Scientist: A tryptophan sits in the site on our target, bacterial RNA polymerase subunit sigma-70, where two loops of a nanobody meet it.

The target sequence is: MEDNRIVDLYWTRNESAITETASKYGKYCYAIAYNILYNQEDADESVNDTYLSAWNAMPPHRPSILSSFLGKITRRISLKKWRDSHRDKRGGGEVSLALDELSECVPSNVMVEEEIIAAELSKELNLFIANLPTTERKVFLCRYWYLDSIEQISADFCFSNSKVKSMLHRTRAKLLSHLKKEGVV

The starting nanobody is: EVQLVESGGGLVQPGGSLRLSCAASGFTLDLYDMSWVRQAPGKGLEWIGRIEIRGRTQYNPSLESLVTISRDNSKNTLYLQMNSLRAEDTATYYCAREEFFIPGLGSPSGFGVWGQGTTVTVSS

Predicted starting complex, target first:
């Protein structure tokens, strides 16, 4: 079914909107949620909550690109579930490890409030990433954008785990310096 | 200056194949997630698929068997291969650059950079 027709189903309050969304985008949303939560039950819950959130958001929202809209909702819900889990229970996971690493350069109140992110922080982060040397940029994004493990990054780049950790540490130090210079932190 | 220019559109017969190109300038293509999106006449935008910085691909499930996304980093060019084309595949095809998102630091709002589009018409 075309995305515009799926959006029309939401706007006409037709419950088949959820079935059509799940059929077309369920695997896409699940991949986003699982890459954050690393838990099948939690990822399934996030995907179901995505459909409910989309149902409640349309109307009045009418996204021009449905997949981007659904992806944003899924990420927001998954990050909230991650945050709630770490508040009540301490457990390992690649999201937890990556976010702990970033805590050195981003205030913990910003990390706790993922769904409310200042446009200035996002702008400065994108500028910082765009100016990184190619290899540093790819390693940084694999760790913090794709949430890959150190072991996976080491294998992909043919680096030692120690080299990857050193690169990430230096890049995080550069990010902190950049954010301080721009007055964001 | 950051720019995306699509090419390779035109008239093609039903059942035919076509390869679209997207030439990137002002940035290095394999440093961003890149998407193909299309818009049929009188219809909304439809996401076709994405190629990640690390080279993995993700597709709209309704199009997965019909399309393949690839890139040539030496030419800074993104490709969309389409097969078994039908009249409903008549659309303007766009490439787009995704904005970065890091959990806890930001949320993507969509695509920040778009091409002008190339038109594909599937007709006898």
């Amino acid at each position: 079914m075309e995305d515009n027709r799926i959006v029309d189903l939401y706007w006409t309050r037709n419950e088949s909107a959820i079935t059509e969304t799940a059929s077309k985008y369920g695997k896409y949303c699940y991949a986003i949620a699982y890459n954050i939560l690393y838990n099948q039950e939690d990822a399934d819950e996030s995907v179901n909550d995505t459909y409910l959130s989309a149902w409640n958001a349309m109307p009045p929202h009418r996204p021009s690109i449905l997949s981007s809209f659904l992806g944003k909702i899924t990420r927001r819900i998954s990050l909230k579930k991650w945050r709630d889990s770490h508040r009540d229970k301490r457990g390992g996971g690649e999201v937890s490890l990556a976010l702990d690493e970033l805590s050195e350069c981003v205030p913990s109140n910003v990390m706790v409030e993922e769904e409310i992110i200042a446009a200035e922080l996002s702008k400065e982060l994108n500028l910082f990433i765009a100016n990184l040397p190619t290899t540093e940029r790819k390693v940084f994004l694999c760790r913090y954008w794709y949430l890959d493990s150190i072991e996976q990054i080491s294998a992909d780049f043919c680096f030692s785990n120690s080299k990857v950790k050193s690169m990430l540490h230096r890049t995080r130090a550069k990010l902190l310096s950049h954010l301080k210079k721009e007055g964001v932190v | 200056e950051v720019q995306l220019v699509e090419s390779g559109g035109g008239l093609v017969q039903p059942g035919g194949s076509l390869r679209l190109s997207c030439a990137a300038s002002g940035f290095t293509l394999d440093l961003y997630d890149m998407s193909w999106v299309r818009q049929a006449p009188g219809k909304g935008l439809e996401w076709i698929g994405r190629i990640e910085i690390r080279g993995r691909t993700q597709y709209n499930p309704s199009l997965e068997s019909l399309v393949t996304i690839s890139r040539d980093n030496s030419k800074n060019t993104l490709y969309l291969q389409m097969n078994s084309l039908r009249a409903e595949d008549t659309a303007t095809y766009y490439c787009a650059r995704e904005e970065f998102f890091i959990p806890g630091l930001g949320s993507p709002s969509g695509f920040g950079v778009w091409g002008q589009g190339t038109t594909v018409t599937v007709s006898s």

How do they fit together?

Colleague: Numbering sequentially along each chain, that tryptophan is the target's W145. The binder's CDR1 and CDR2 gather along its helix, from R137 to Y146, while CDR3 reaches across to other helices. Every structure and binding outcome here is a prediction, not a measurement.

Scientist: How does L31Q/D33R/F101L alter the interaction?

Colleague: The predicted interaction is greatly diminished. In the starting CDR1, L31 lies against the target's R137 and K138, and D33 hydrogen-bonds to its W145 and Y146. F101 in CDR3 touches target R75 and W145. The variant has no reliable pose. Reversing the charge at 33 may disrupt those hydrogen bonds, but no mutation is isolated.

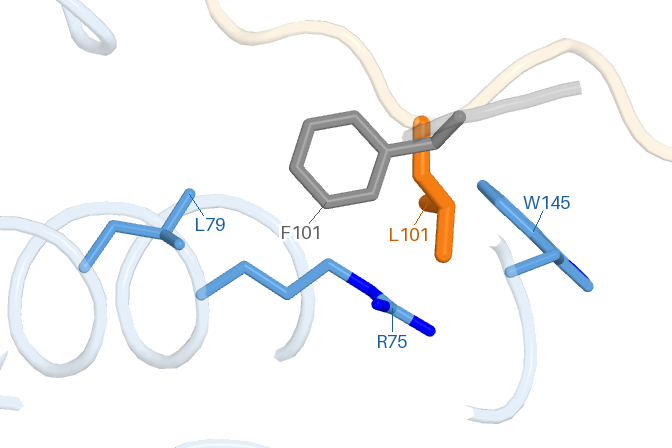
F101L laid onto the earlier pose near target R75, L79 and W145, with the old side chain gray, the new one orange and target residues blue. Only one of the repeated predictions is pictured each time, with dashes for its possible hydrogen bonds; the text goes by what most predictions agree on, which may be fewer bonds.

Scientist: Is F101D/S107Q/P108G, all in CDR3, a gain or a loss?

Colleague: A predicted gain, and all three carry forward. D101 keeps target W145 but gives up packing against R75. Where S107 only grazed target K72, the longer glutamine reaches S122. Position 108 stays marginal, and binder L105 picks up target M111. The credit belongs to the set.

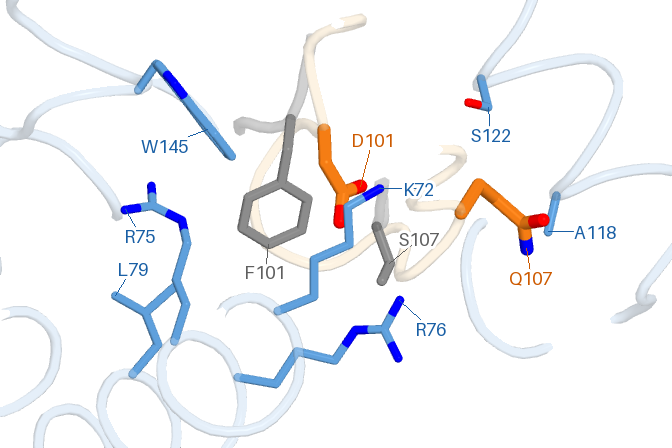
F101D and S107Q with target K72, R75, S122 and W145.

Scientist: How does E52L rank against the best design so far?

Colleague: Below it in predicted binding. Both side chains at this CDR2 position rest against target Y146, so leucine adds no new partner, and the binder's framework L45 loses target S64. Hydrophobicity alone seems not to help here.

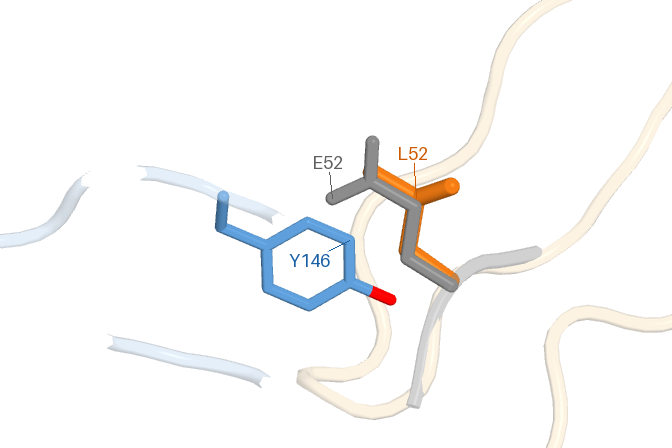
E52L beside target Y146.

Scientist: Is F100I/D101F/F111T an upgrade or a downgrade?

Colleague: A predicted downgrade. In CDR3, position 100 keeps target L141, trades W145 for I129 and loses its backbone hydrogen bond to N126. F101 adds target K72, but the small, polar T111 gives up target I65, as does binder L45. Uncovering that hydrophobic residue may contribute.

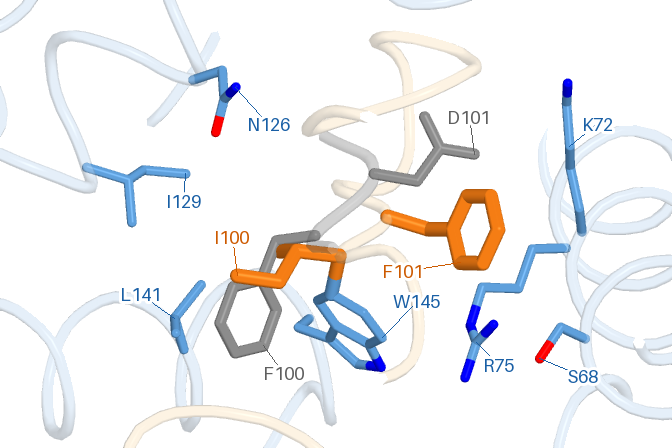
F100I and D101F with target K72, N126, I129, L141 and W145.

Scientist: What does E52W/F100I/P103F do to affinity?

Colleague: Predicted affinity increases, making this the best design so far. P103 in CDR3 touched target L79 and L99, whereas phenylalanine reaches the target's L102, V106, M111 and L125, a hydrophobic patch suited to a large ring. W52 stays on target Y146, and I100 adds target I129. The binder's I102 and G104 also gain backbone hydrogen bonds to target R75 and R76. F103 is a plausible contributor, but it is not isolated.

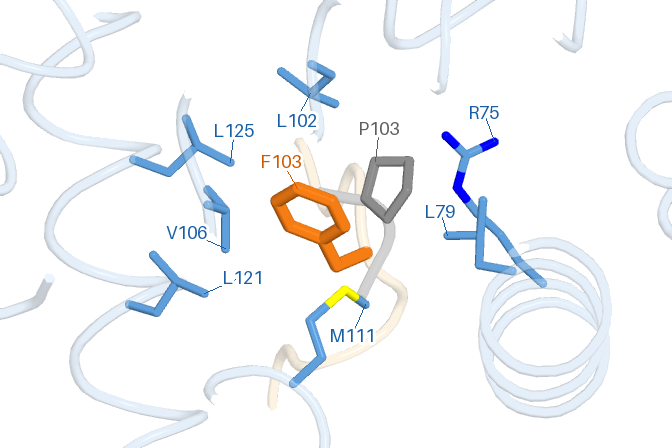
P103F with target L79, L102, V106, M111 and L125.

Scientist: Does R54G/G106A/S109K leave binding better or worse?

Colleague: Far worse, by prediction, with no dependable pose. R54 in CDR2 lay against target C142 and Y146, and glycine removes that side chain. In CDR3, G106 only brushed target K72 and S122, and S109 brushed S64 and S68, though larger residues there might distort the loop.

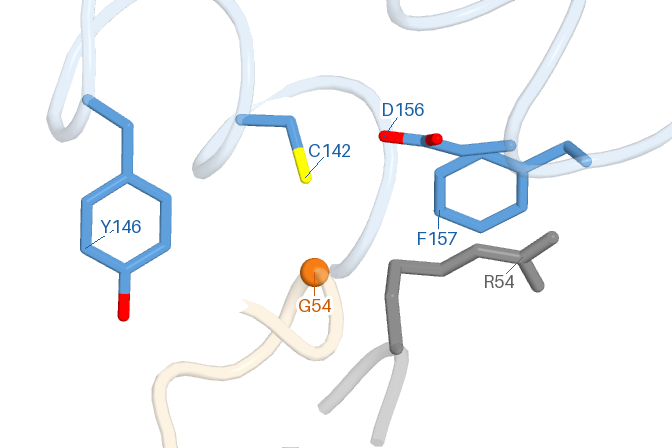
R54G with target C142, Y146, D156 and F157.

Scientist: How does I100L/F103Y/G104A change the interaction?

Colleague: The modelled interaction is sharply diminished, and the new contacts are uncertain. I100 and F103 both sat on hydrophobic target patches, and G104's backbone bonded to target R76. Different branching, an added hydroxyl or a less flexible backbone could each spoil CDR3's fit.

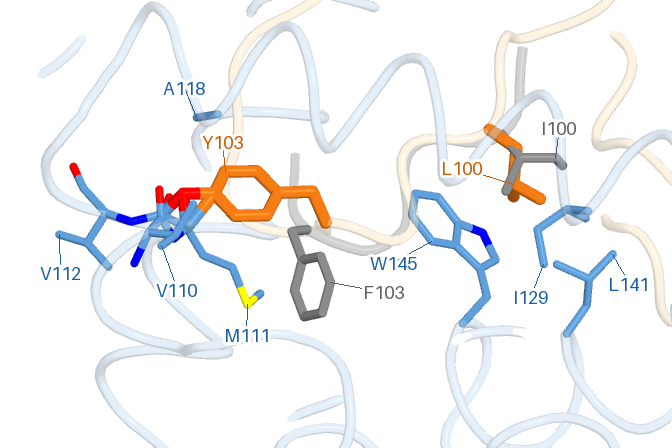
F103Y and I100L with target V110, M111, I129, L141 and W145.

Scientist: Is S109H alone a gain or a loss?

Colleague: A large predicted loss. Serine only skimmed target S64 and S68, while H109 makes a backbone hydrogen bond to S68, and binder F103 and L105 gain target L121. Those added contacts don't explain the result.

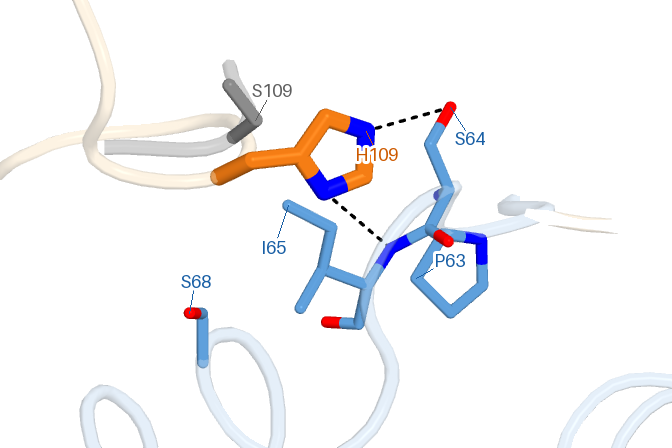
S109H with target P63, S64, I65 and S68.

Scientist: Where does R50E rank?

Colleague: Below the best design so far, as computed. Either residue at this CDR2 position hardly reaches target Y28, but binder D33 stops packing against target Y146. The charge reversal may act indirectly, by unsettling that aspartate.

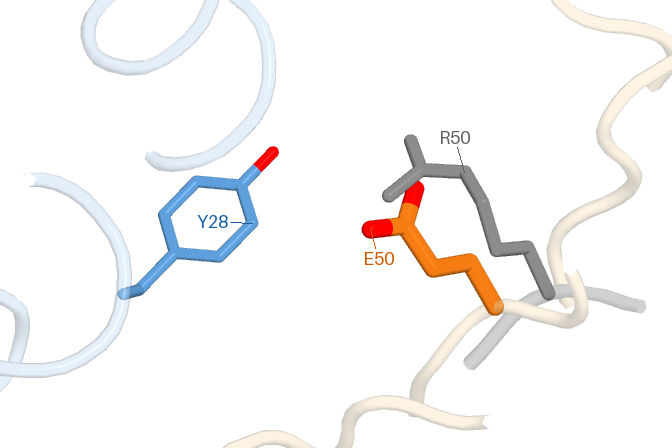
R50E near target Y28.

Scientist: Is I100F an upgrade or a downgrade?

Colleague: A predicted upgrade, and it carries forward. Restoring the starting phenylalanine keeps the backbone bond to target N126 and the packing against I129, L141 and W145. With the partners unchanged, I infer that the aromatic ring fills the space better than isoleucine. A winning combination can evidently include an unhelpful mutation.

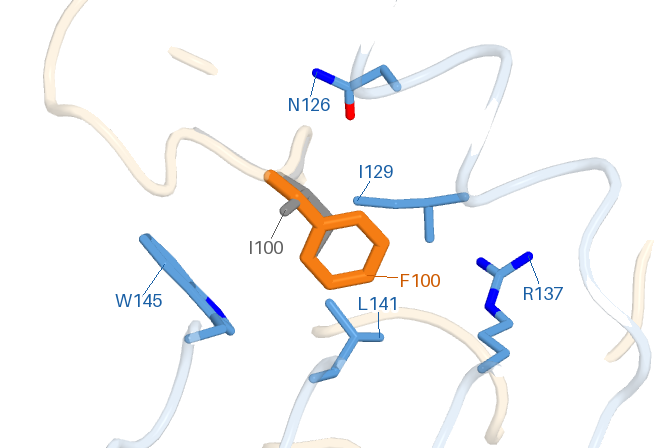
I100F with target N126, I129, L141 and W145.

Scientist: How does Q107S affect affinity?

Colleague: There is no discernible effect on predicted affinity, so Q107 stays. Glutamine now rests against target A119, while serine merely grazes target K72. That packing seems to be worth little.

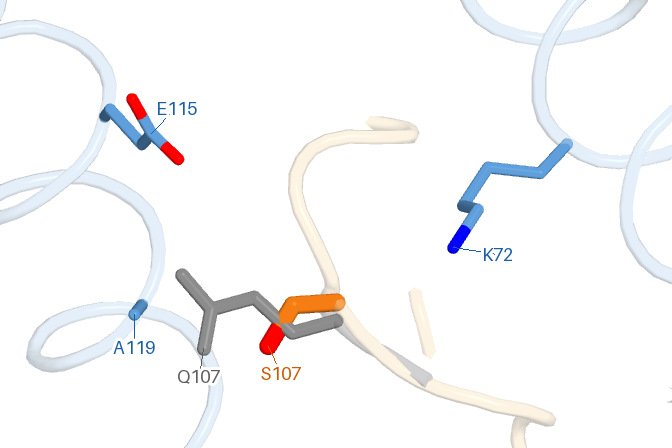
Q107S with target K72, E115 and A119.

Scientist: Is binding better or worse with S109G?

Colleague: It is predicted to be far worse. In the best design so far, S109 has a backbone hydrogen bond to target S68, which glycine loses. Binder E46, N60 and G106 also lose their polar links to target K24, Y25 and K72, despite extra packing elsewhere in CDR3. Glycine may loosen the loop, and since histidine also fares poorly, serine's size may suit this position.

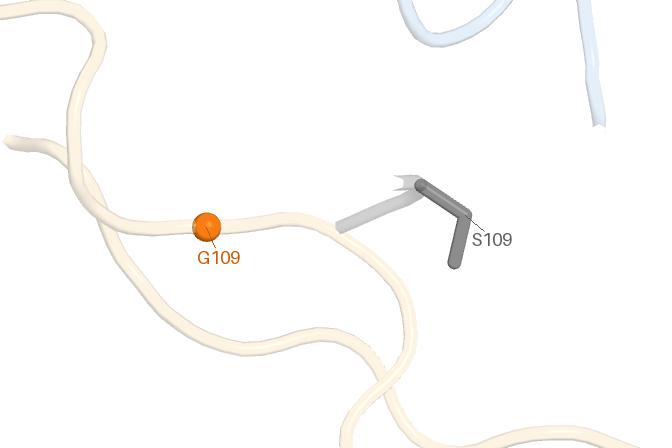
S109G with the old binder laid onto the new pose and no target residue close enough to draw.

Scientist: What does W52D/Q58N/S109G do to the interaction?

Colleague: The predicted interaction is diminished. In CDR2, D52 still touches target Y146, but shortening Q58 to asparagine gives up target Y28. G109 again loses the bond to target S68. The contacts don't show why the drop is milder than with S109G alone.

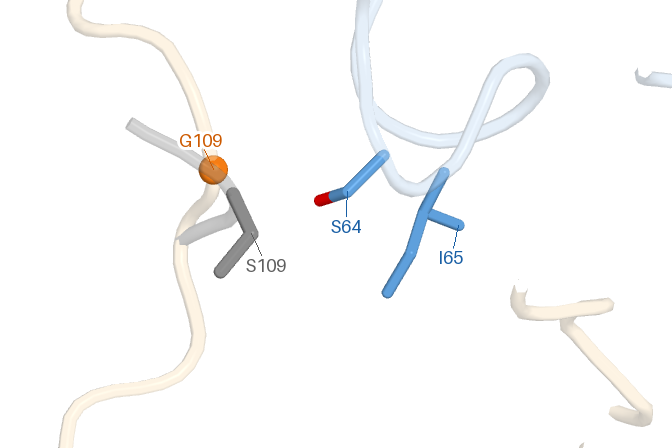
S109G near target S64 and I65.

Scientist: Would you call Q58L/F103L/Q107P a gain or a loss?

Colleague: A large loss in modelled binding. L58 keeps target Y28, and L103 keeps the ring's partners, target L102, V106, L121 and L125. P107 trades target A119 for a backbone bond to K72, while framework links to target K24 and Y25 disappear. Leucine may fill the patch less fully, or proline may reshape the loop.

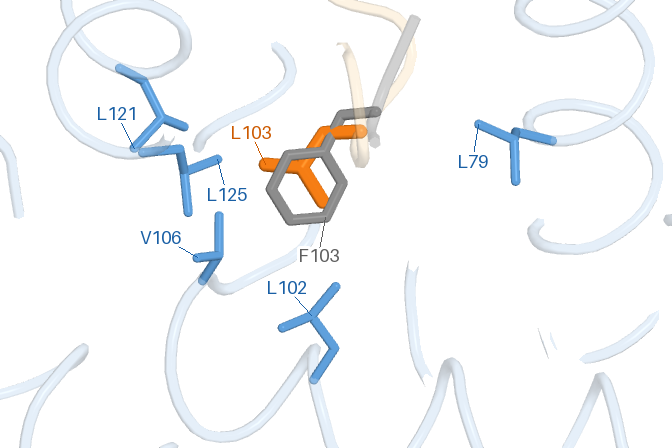
F103L with target L79, L102, V106, L121 and L125.

Scientist: How should D33M/W52I/Q58T be ranked?

Colleague: Far below the best design so far in predicted binding, with no trustworthy pose. Methionine cannot reproduce D33's hydrogen bonds to target W145 and Y146, and the other mutations shrink the side chains that met target Y146 and Y28. Any of them could contribute.

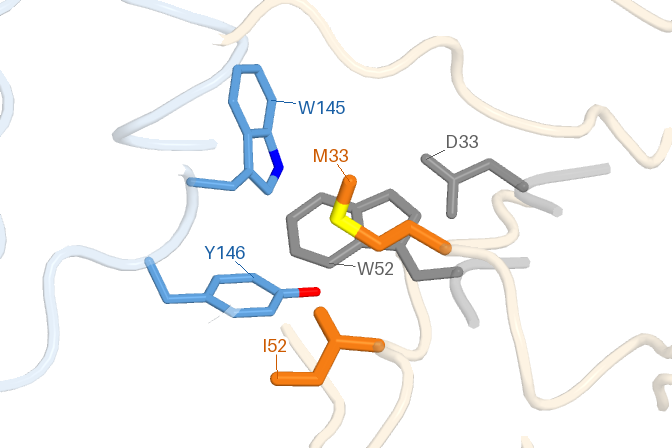
D33M and W52I with target W145 and Y146.

Scientist: Is Y32F/R54H/F100D an upgrade or a downgrade?

Colleague: A steep predicted downgrade, and the binder cannot be placed with confidence. Y32 in CDR1 lay against target R137. R54 formed salt bridges with target D148 and D156, which a shorter, mostly neutral histidine is unlikely to keep. D100 would bring a charge to the target's hydrophobic I129, L141 and W145.

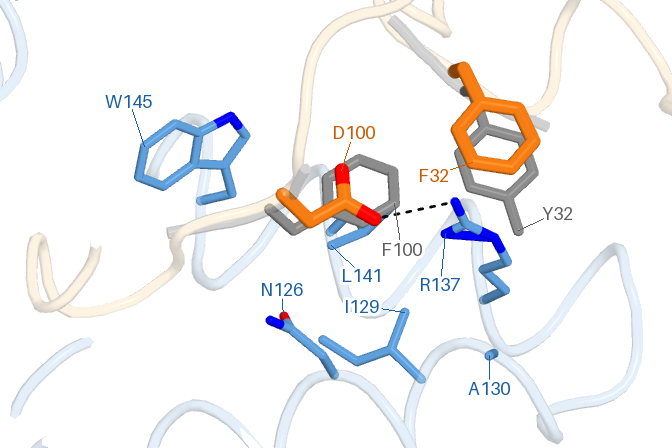
F100D and Y32F with target I129, R137, L141 and W145.

Scientist: What is the effect of D30Q/L31Q/F100Y on affinity?

Colleague: Predicted affinity falls sharply. In CDR1, neutral Q30 loses the salt bridge to target K138, and Q31 keeps its backbone bond to target R137 but loses leucine's packing against R137 and K138. Y100 retains phenylalanine's contacts, although binder I102 slips off target W145. The CDR1 losses are a plausible cause, but the new hydroxyl may also cost something.

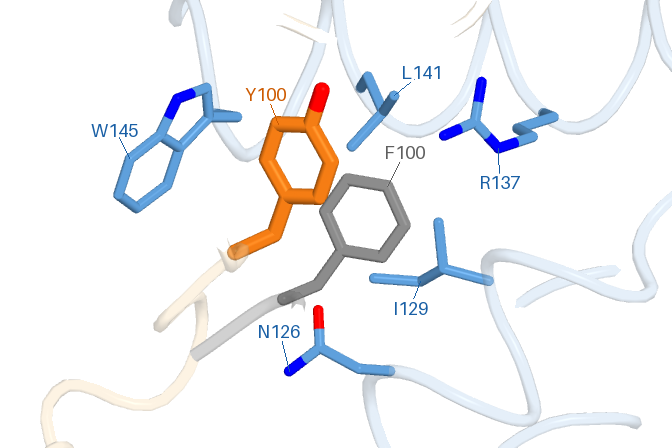
F100Y with target N126, I129, L141 and W145.

Scientist: Which design is best overall?

Colleague: The one carrying E52W/F101D/P103F/S107Q/P108G, with F100 as it is in the starting nanobody. It is predicted to bind far better than the start, with a confidently modelled interface.

Its sequence is: EVQLVESGGGLVQPGGSLRLSCAASGFTLDLYDMSWVRQAPGKGLEWIGRIWIRGRTQYNPSLESLVTISRDNSKNTLYLQMNSLRAEDTATYYCAREEFDIFGLGQGSGFGVWGQGTTVTVSS

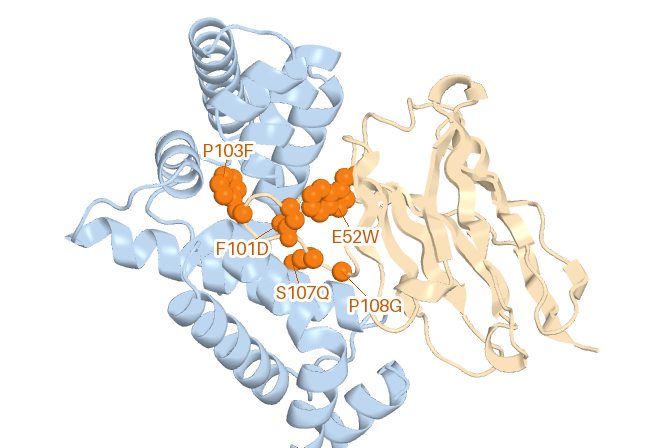
The whole final complex, with the target pale blue, the binder pale orange and side chains that differ from the start as orange spheres.

Scientist: What does this target want from a binder?

Colleague: The predictions favor a CDR3 that covers its hydrophobic patches: F100 on target I129, L141 and W145, I102 on target L125, F140, Y144 and W145, and F103 on target L102, V106, L121 and L125. Among these, only the preference for phenylalanine over isoleucine at 100 is isolated. The loop also makes backbone hydrogen bonds to target S68, K72, R75 and R76, and it favors serine at 109 while accepting glutamine or serine at 107.

Around that loop, the favored design pairs acidic D30 with target K138, hydrogen-bonding D33 with target W145 and Y146, and basic R54 with target D148 and D156. Hydrophobic L31 lies along target R137 and K138, and aromatic W52 against target Y146. Support for these choices comes from combined mutations.

The predictions argue against histidine or glycine at binder position 109, glutamate at 50 and leucine at 52. Less directly, they warn against removing those charged partners or putting a charge at 100. Added contacts alone are a poor guide, since several variants gain some and still rank lower.